# Mutational analysis of an antibody Fv against a DGC domain protein

The target was a DGC domain protein from Methanomicrobiales.

Target sequence: MAFTVVACSGISSTGKLTAQTGTALLHRCGGQIEACVGARAAALEDAVRHADRILILDGCEDCCGMKKVRALGVEPDLHVVATACGIKKRGMDDPQYAEIECLAAAVRAAMGECRK

Starting Fv, numbered sequentially along the heavy (H:) and light (L:) chains: VH: EVQLVESGAEVKKPGASVKVSCKASGYTFTDYFMHWVRQAPGQRLEWMGWIYPALGTTKYSQKFQDRVTITRDTSASTAYMELSSLRSEDTAIYYCARRPEFYRGGVVYYSRGVLGYWGQGTLVTVSS VL: QSALTQPASVSGSPGQSITISCTGTSSNVGYGDFVSWFQQHPGKAPKLMLYDVSKRPSGVSSRFSGSKSGNTASLTISGLQAEDEADYYCSSSTRNRDIVFGGGTKLTVL

Co-folded model of the target and the binder:
């Protein structure tokens, strides 16, 4: 019943944002999130195939995390795109704390309650 | 706007094969799995399998894996389901189907195991 | 291979409420909240009425509601109308991400 987060993890600002937000969520929401894995990580296939629920955290409309998971023969359960949540691409700038909090809030709303 | 249009009804003899087509429009064909589901008269729906059109990879239900082949033609935005060694109990309506997407506050939500867009169905009759 | 268990038929009068059950196992209905309900009129493709146990797609009347307890999901139709007369199927994702359907329930509106 817990989610495995797959973060796009690209080098763009929104790609970096997904990786940092996924890590923050794993530490804050351990009851609802059991793992966070990068879309390019060697462990991706094993994590995805054994996950009960999969949340894709993509930085932009390229949807690289979603594409990687579909290539493994899995249709994920939730898809959050940072730019669709109002976060703007800023080239390759580092993520801001406010952006991480904004994206984390969007993910928590999508999953329901995760404050326990 | 999403439309799935299937090929016409077929009549086959036992031992033959049938190939049903499903032409997709209104979305990027390669972005979504295409599922096949059948329904014998008065019977429950049975999931047969899926194809991921971008790669041509498939998964088949164990019941059908020895007789079903699902393929696609990406240039035609069309999926195909072929069932071989037909028997009278294969008389059914065959549907193609796709998962829906849902939006909530900027989140694209997909529900696990949900089929929201359906073809009109193809009746395959297997009789002597 | 295992079908979800639904009653074969249910009936009700216009304006009443009816409930259709869908019973599976801990490997499907009891595993997560991945239950859908479909309405099927004769000669038509199934129409998605509910997903994730209780959520309605856009365009589906609020008269359709759903719930789940343990291995049993339920569809409730309130304010029954003549056009609700149809077959109703539940489905569930399995632990292996297969899809399993119920045997179907014929709803008759008297």
């Amino acid at each position: 019943m817990a989610f495995t987060v797959v973060a796009c993890s690209g080098i763009s600002s929104t790609g970096k944002l997904t990786a940092q937000t996924g890590t923050a969520l794993l530490h804050r929401c351990g009851g609802q999130i059991e793992a966070c894995v990068g879309a390019r990580a060697a462990a991706l296939e094993d994590a995805v195939r054994h996950a009960d629920r999969i949340l894709i955290l993509d930085g932009c409309e390229d949807c690289c995390g979603m594409k990687k998971v579909r290539a493994l023969g899995v249709e994920p359960d939730l898809h959050v795109v940072a730019t669709a949540c109002g976060i703007k691409k800023r080239g390759m700038d580092d993520p801001q704390y406010a952006e991480i909090e904004c994206l984390a809030a969007a993910v928590r709303a999508a999953m329901g309650e995760c404050r326990k | 706007e999403v439309q799935l249009v299937e090929s016409g009804a077929e009549v086959k003899k036992p031992g033959a094969s049938v190939k049903v087509s499903c032409k997709a429009s209104g979305y990027t064909f390669t972005d979504y799995f295409m599922h096949w589901v059948r329904q014998a008269p008065g019977q429950r729906l049975e999931w047969m399998g899926w194809i991921y059109p971008a790669l041509g990879t498939t998964k088949y239900s164990q019941k059908f894996q020895d007789r079903v082949t699902i393929t696609r033609d990406t240039s035609a935005s069309t999926a195909y389901m072929e069932l071989s060694s037909l028997r009278s109990e294969d008389t059914a309506i065959y549907y193609c189907a796709r998962r829906p997407e849902f939006y909530r506050g900027g989140v694209v939500y997909y529900s696990r195991g949900v089929l929201g867009y359906w073809g009109q169905g193809t009746l395959v009759t297997v009789s002597s | 291979q295992s079908a979800l268990t639904q009653p074969a038929s249910v009936s009700g009068s216009p304006g009443q409420s009816i409930t259709i059950s869908c019973t599976g196992t801990s490997s499907n209905v009891g595993y997560g909240d991945f239950v859908s309900w479909f309405q099927q009129h004769p000669g038509k493709a199934p129409k998605l009425m509910l997903y994730d146990v209780s959520k309605r797609p856009s365009g589906v009347s609020s008269r359709f509601s759903g719930s789940k307890s343990g291995n049993t999901a339920s569809l409730t139709i309130s304010g029954l109308q003549a056009e609700d007369e149809a077959d109703y199927y539940c489905s569930s994702s399995t632990r292996n991400r297969d899809i399993v359907f119920g045997g179907g329930t014929k709803l008759t509106v008297l």

All structures and binding effects were computed rather than measured, and may be in error.

## Step 1: H:Val107Thr

With H:Val107Thr, the modelled complex seemed more loosely bound than that of the starting design. H:Val107, in CDR-H3, lay against target Val80 and Ala110. Threonine has a similar shape but would bring a hydroxyl to this nonpolar patch, a plausible cost, although the mutant could not be placed reliably. Valine was retained.

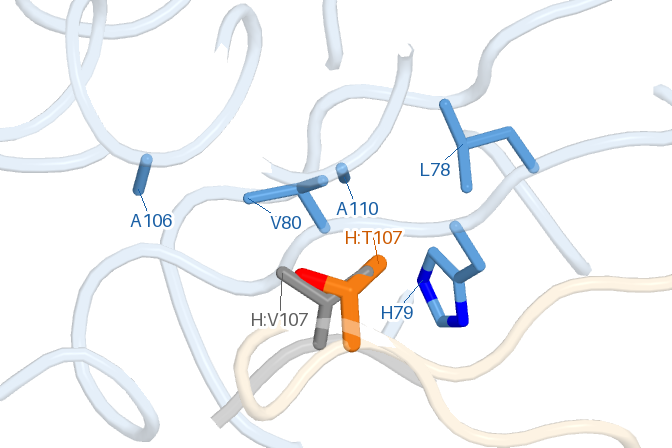
H:Val107Thr, with the old side chain in gray, the new one in orange and target residues, including Val80 and Ala110, in blue. Each close-up shows one of several predicted models, with close polar atoms joined by dashes; the text follows the consensus of the predictions, so the two can differ.

## Step 2: H:Leu55Ile

Our model suggested that H:Leu55Ile did not appreciably affect recognition of the target. Both isomers touched target Ala71 from CDR-H2, so this small hydrophobic contact appeared indifferent to side-chain branching. The mutation was not adopted.

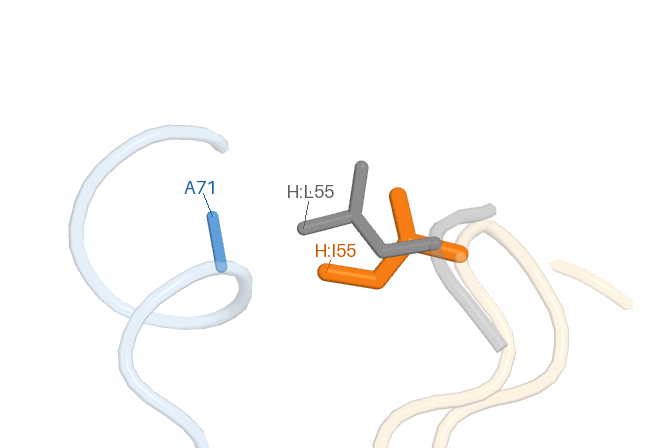
H:Leu55Ile beside target Ala71.

## Step 3: H:Arg112Ser

With H:Arg112Ser in place, predicted engagement of the target was far worse than for the running best. This CDR-H3 arginine hydrogen-bonded to the backbone of target Asp52 and rested against target Asp77. No dependable structure emerged for the mutant, but serine probably lacked the reach and charge to suit this acidic region. Arginine was kept.

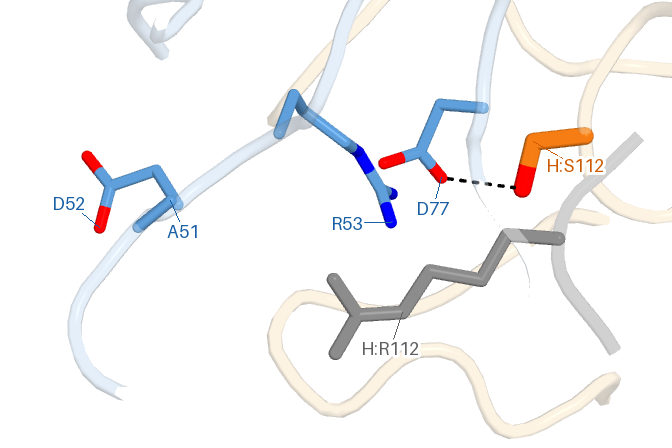
H:Arg112Ser with target Asp52, Arg53 and Asp77.

## Step 4: H:Arg99Tyr

Our calculations indicated that H:Arg99Tyr strongly disfavored complex formation, and it was discarded. H:Arg99, in CDR-H3, formed a salt bridge with target Glu75 and a hydrogen bond to the backbone of target Pro76. A neutral aromatic ring cannot supply that ion pair, which may explain the loss, though the mutant's geometry remained uncertain.

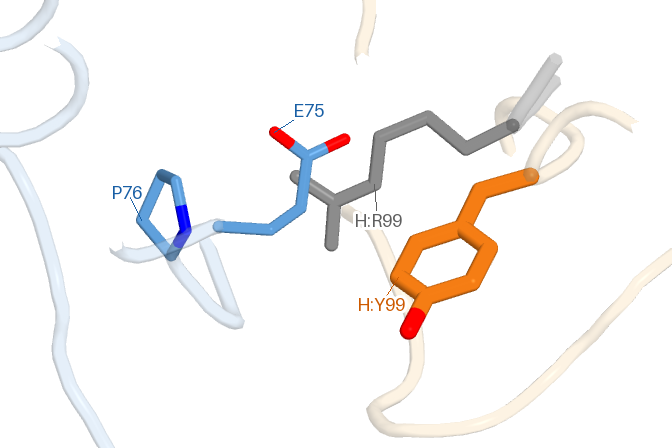
H:Arg99Tyr with target Glu75 and Pro76.

## Step 5: H:Gly106Glu/H:Ser111Asn/L:Asp33Asn

With H:Gly106Glu/H:Ser111Asn/L:Asp33Asn, the computed complex seemed much more loosely bound, and the set was dropped. The original residues made only glancing contacts: in CDR-H3, H:Gly106 with target Ala84 and Cys85 and H:Ser111 with target Asp77; in CDR-L1, L:Asp33 with target Arg53. These did not explain so large a loss, and the mutant gave no trustworthy structure. Replacing glycine may have strained the loop, but no mutation was isolated.

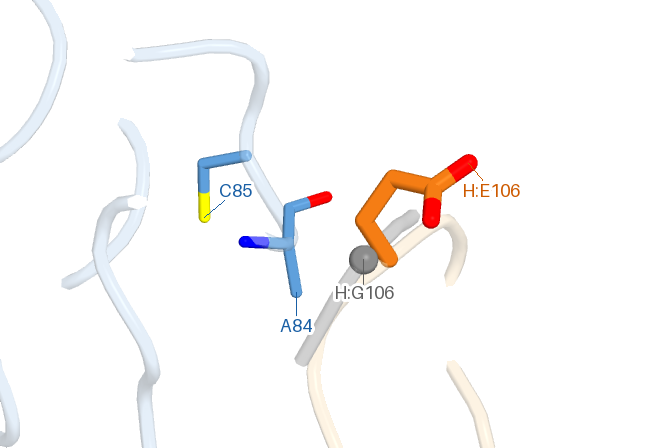
H:Gly106Glu near target Ala84 and Cys85.

## Step 6: H:His35Lys

Our model suggested that H:His35Lys left recognition of the target about the same. In CDR-H1, a hydrogen bond from histidine to target Glu75 became a salt bridge from lysine. The cost of desolvating the new charge may have offset its attraction. Histidine stayed.

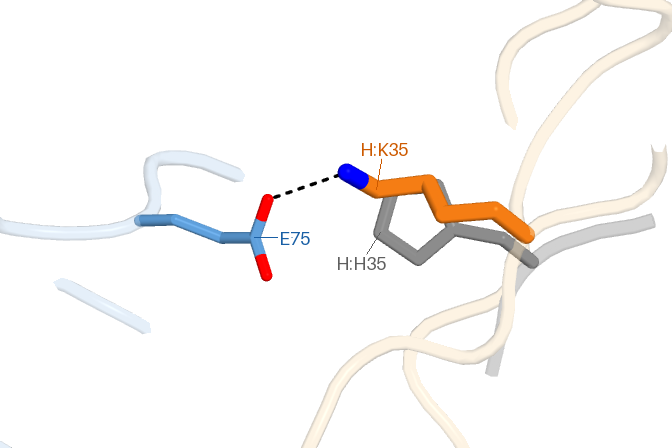
H:His35Lys beside target Glu75.

## Step 7: H:Arg99His/H:Val107Met/H:Ser111Asn

With H:Arg99His/H:Val107Met/H:Ser111Asn in place, the target was predicted to be engaged far worse than by the running best. This CDR-H3 variant had no well-defined binding mode and was set aside. Histidine, shorter and mostly neutral, probably could not keep the salt bridge to target Glu75, while methionine may have crowded target Val80 and Ala110. H:Ser111 had only grazed target Asp77. The individual effects could not be separated.

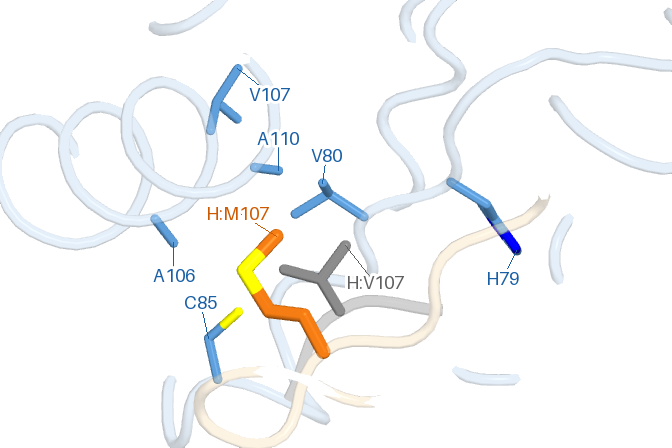
H:Val107Met with target His79, Val80, Cys85 and Ala110.

## Step 8: H:Phe33Arg

Our calculations indicated that H:Phe33Arg strongly favored complex formation, and the mutant became the running best. The CDR-H1 phenylalanine had lain across target Arg70, Gly73, Val74 and Glu75. Arginine instead formed a salt bridge with target Glu75 and a hydrogen bond to the backbone of target Gly73.

Nearby, H:Asp31 exchanged its backbone hydrogen bond to target Arg70 for a salt bridge, and H:Tyr52 gained a hydrogen bond to that residue's backbone. H:Trp50 and H:Leu55 lost their contacts with target Gly73 and Ala71, respectively. Better charge pairing apparently outweighed the lost packing.

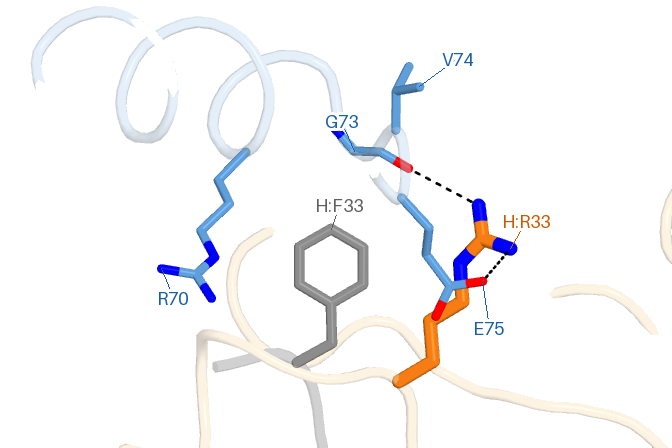
H:Phe33Arg with target Arg70, Gly73, Val74 and Glu75.

## Step 9: H:Val108Tyr/H:Tyr109Arg/H:Tyr110Leu

With H:Val108Tyr/H:Tyr109Arg/H:Tyr110Leu, the modelled complex seemed far more loosely bound, and the running best was unchanged. This CDR-H3 segment had paired with the target like a β-strand, through main-chain hydrogen bonds from H:Val108 to target His79 and from H:Tyr110 to target Asp77. H:Tyr109 covered target Leu78 and Ala110, and H:Tyr110 covered target Met66, Pro76 and Asp77. Removing both rings may have undermined the pairing, but the mutant's placement was unresolved and no single change could be blamed.

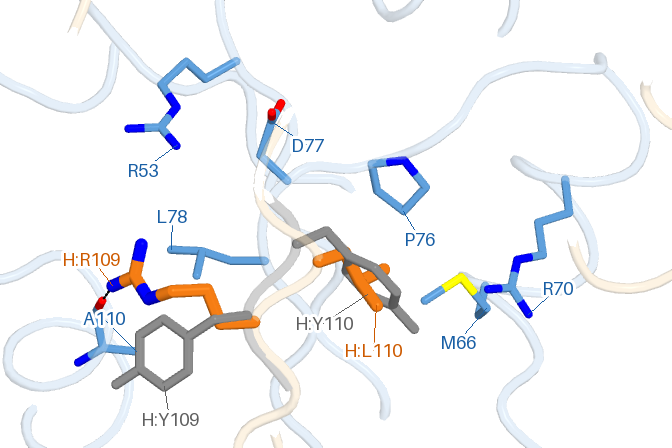
H:Tyr109Arg/H:Tyr110Leu with target Met66, Pro76, Asp77, Leu78 and Ala110.

## Step 10: L:Tyr31Met

Our model suggested that L:Tyr31Met enhanced recognition of the target, and it was carried forward alongside H:Phe33Arg. In CDR-L1, methionine preserved the contact with target Met1 but gave up the tyrosine's hydrogen bond to target Asp52. That aspartate gained a salt bridge with L:Arg95 of CDR-L3. The benefit may therefore have been indirect, with a slimmer, flexible side chain leaving the carboxylate free for a charged partner.

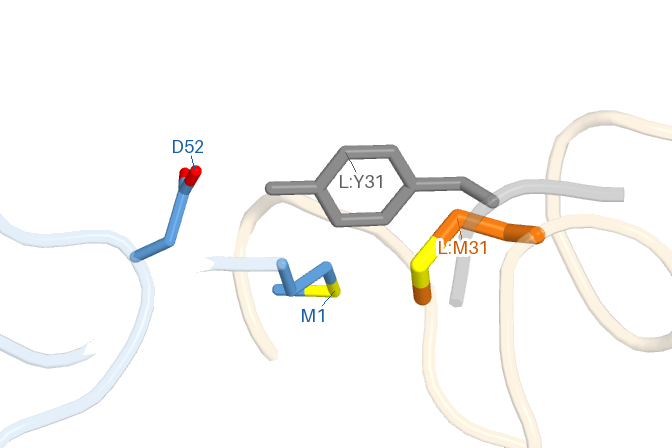
L:Tyr31Met with target Met1 and Asp52.

## Step 11: H:Arg33Phe

With the reversion H:Arg33Phe in place, predicted engagement was far worse than for the running best. The ring again lay over target Arg70 and Gly73 to Glu75, and H:Trp50 regained target Gly73. However, the salt bridges from H:Arg33 to target Glu75 and from H:Asp31 to target Arg70 disappeared. This mirrored step 8, suggesting that the polar network was worth more in this background. Arginine was retained.

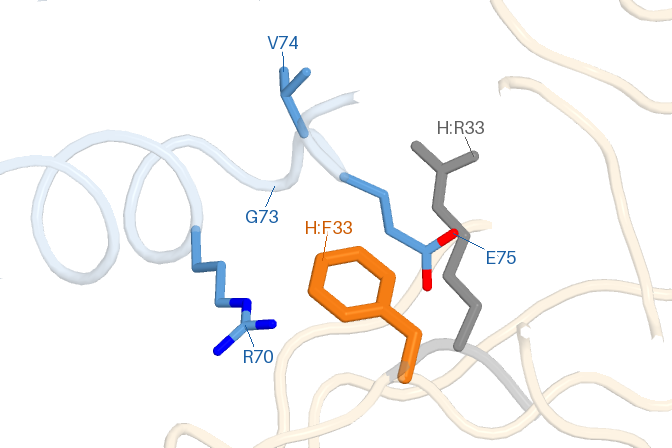
H:Arg33Phe with target Arg70, Gly73, Val74 and Glu75.

## Step 12: H:Tyr52Leu/H:Arg99Lys/H:Tyr110Pro

Our calculations indicated that H:Tyr52Leu/H:Arg99Lys/H:Tyr110Pro strongly disfavored complex formation, and it was rejected. The mutant could not be positioned with confidence, and any of the changes could have contributed. The leucine side chain cannot reproduce the hydrogen bond from H:Tyr52 to the backbone of target Arg70. Lysine keeps the charge of H:Arg99 but might not span target Glu75 and Asp77 as its guanidinium did. Proline lacks both an aromatic ring and an amide hydrogen, potentially disrupting the pairing with target Asp77.

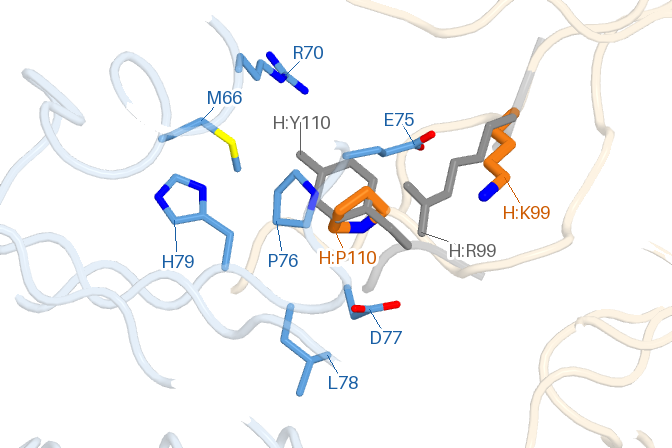
H:Arg99Lys/H:Tyr110Pro with target Met66, Glu75, Pro76 and Asp77.

## Step 13: H:Val107Thr

With H:Val107Thr, now in the updated background, the computed complex seemed much more loosely bound. Threonine still touched target Val80 but lost the valine's contact with target Ala110. Together with step 1, this suggested that the patch needed nonpolar character as well as matching size. Valine was again kept.

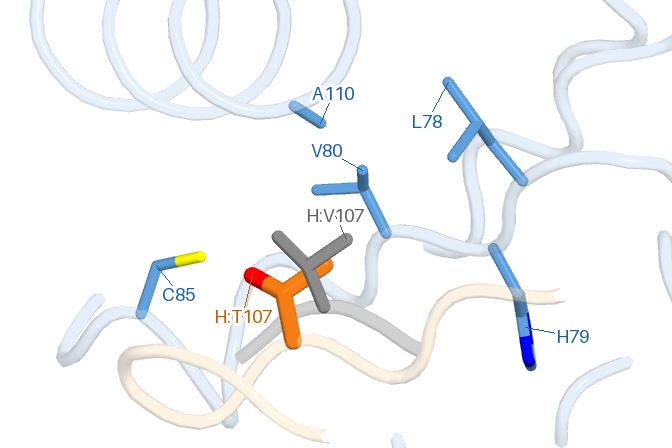
H:Val107Thr with target Leu78, Val80 and Ala110.

## Step 14: H:Tyr110Arg

Our model suggested that H:Tyr110Arg severely hindered recognition of the target, and it was not kept. Arginine could in principle preserve the main-chain bond to target Asp77, so the likelier cost was losing the ring against target Met66 and Pro76. No reliable mutant structure was available to confirm this.

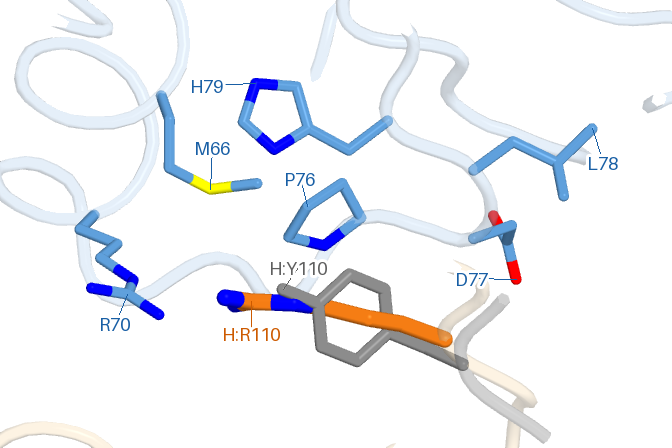
H:Tyr110Arg with target Met66, Arg70, Pro76 and Asp77.

## Step 15: H:Arg112Asn

With H:Arg112Asn in place, the target was expected to be engaged far worse than by the running best, which stood. Asparagine can donate hydrogen bonds but was probably too short to reach the backbone of target Asp52 as arginine had. As with serine in step 3, the bound arrangement was uncertain, and the roles of length and charge could not be distinguished.

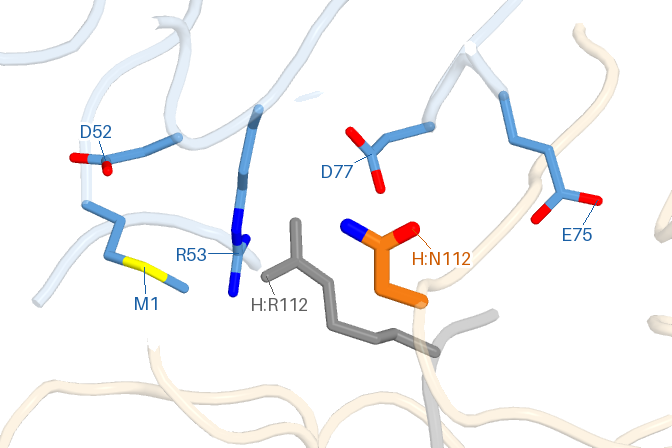
H:Arg112Asn with target Asp52, Arg53 and Asp77.

## Step 16: H:Arg33Phe/H:Thr57Ile/H:Ser111Pro

Our calculations indicated that H:Arg33Phe/H:Thr57Ile/H:Ser111Pro favored complex formation, and all three mutations were adopted. Phenylalanine restored its original packing at the expense of the H:Arg33 and H:Asp31 salt bridges, while H:His35 bonded to target Glu75 and H:Trp50 met target Gly73. In CDR-H2, H:Ile57 reached target Ala71, whereas threonine had made no stable contact.

Neither H:Ser111 nor H:Pro111 touched the target consistently, although proline may have stiffened CDR-H3 in a suitable shape. Because the reversion alone was strongly unfavorable in step 11, one or both accompanying mutations presumably compensated for it.

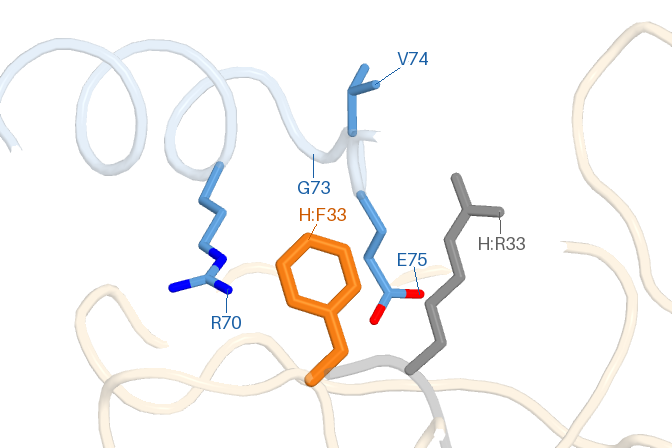
H:Arg33Phe beside target Arg70, Gly73, Val74 and Glu75.

## Final design: H:Thr57Ile/H:Ser111Pro/L:Tyr31Met

The best design overall carried H:Thr57Ile/H:Ser111Pro/L:Tyr31Met, with H:Phe33 restored. It was predicted to bind far better than the starting Fv. Its confidently modelled interface also included a salt bridge from H:Arg104 to target Glu113 and a hydrogen bond from L:Lys55 to that residue's backbone.

Final sequence: VH: EVQLVESGAEVKKPGASVKVSCKASGYTFTDYFMHWVRQAPGQRLEWMGWIYPALGITKYSQKFQDRVTITRDTSASTAYMELSSLRSEDTAIYYCARRPEFYRGGVVYYPRGVLGYWGQGTLVTVSS VL: QSALTQPASVSGSPGQSITISCTGTSSNVGMGDFVSWFQQHPGKAPKLMLYDVSKRPSGVSSRFSGSKSGNTASLTISGLQAEDEADYYCSSSTRNRDIVFGGGTKLTVL

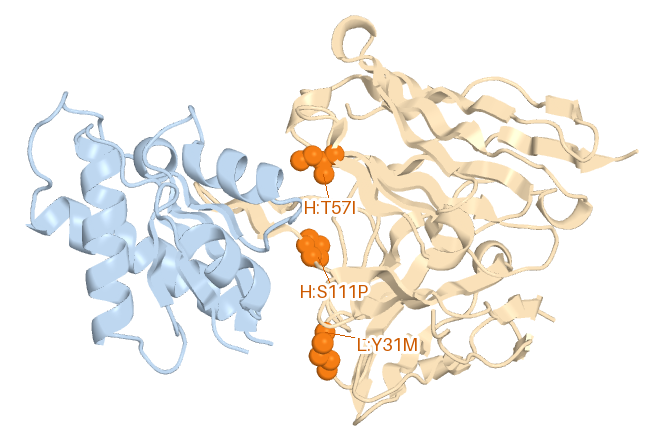
The final complex, with the target in pale blue, the binder in pale orange and side chains that differ from the start as orange spheres.

## What the predictions favored

The predictions favored a CDR-H3 that paired its backbone with target Asp77 and His79, supported by nonpolar H:Val107 against target Val80 and Ala110 and aromatic H:Tyr110 against target Met66. They also favored long, basic side chains around target Asp52, Glu75 and Asp77, notably H:Arg99 and H:Arg112, with L:Arg95 and L:Arg97 supplying further modelled salt bridges.

Elsewhere there was more latitude. L:Met31 was preferred to tyrosine, and H:His35Lys and H:Leu55Ile were tolerated. H:Arg33 was preferred to phenylalanine in direct comparisons, yet phenylalanine combined with H:Ile57 and H:Pro111 fared better still; arginine was not tested with that pair. The changes to avoid, according to the predictions, were adding polarity at H:Val107, removing the ring of H:Tyr110 and replacing H:Arg99 or H:Arg112 with neutral residues.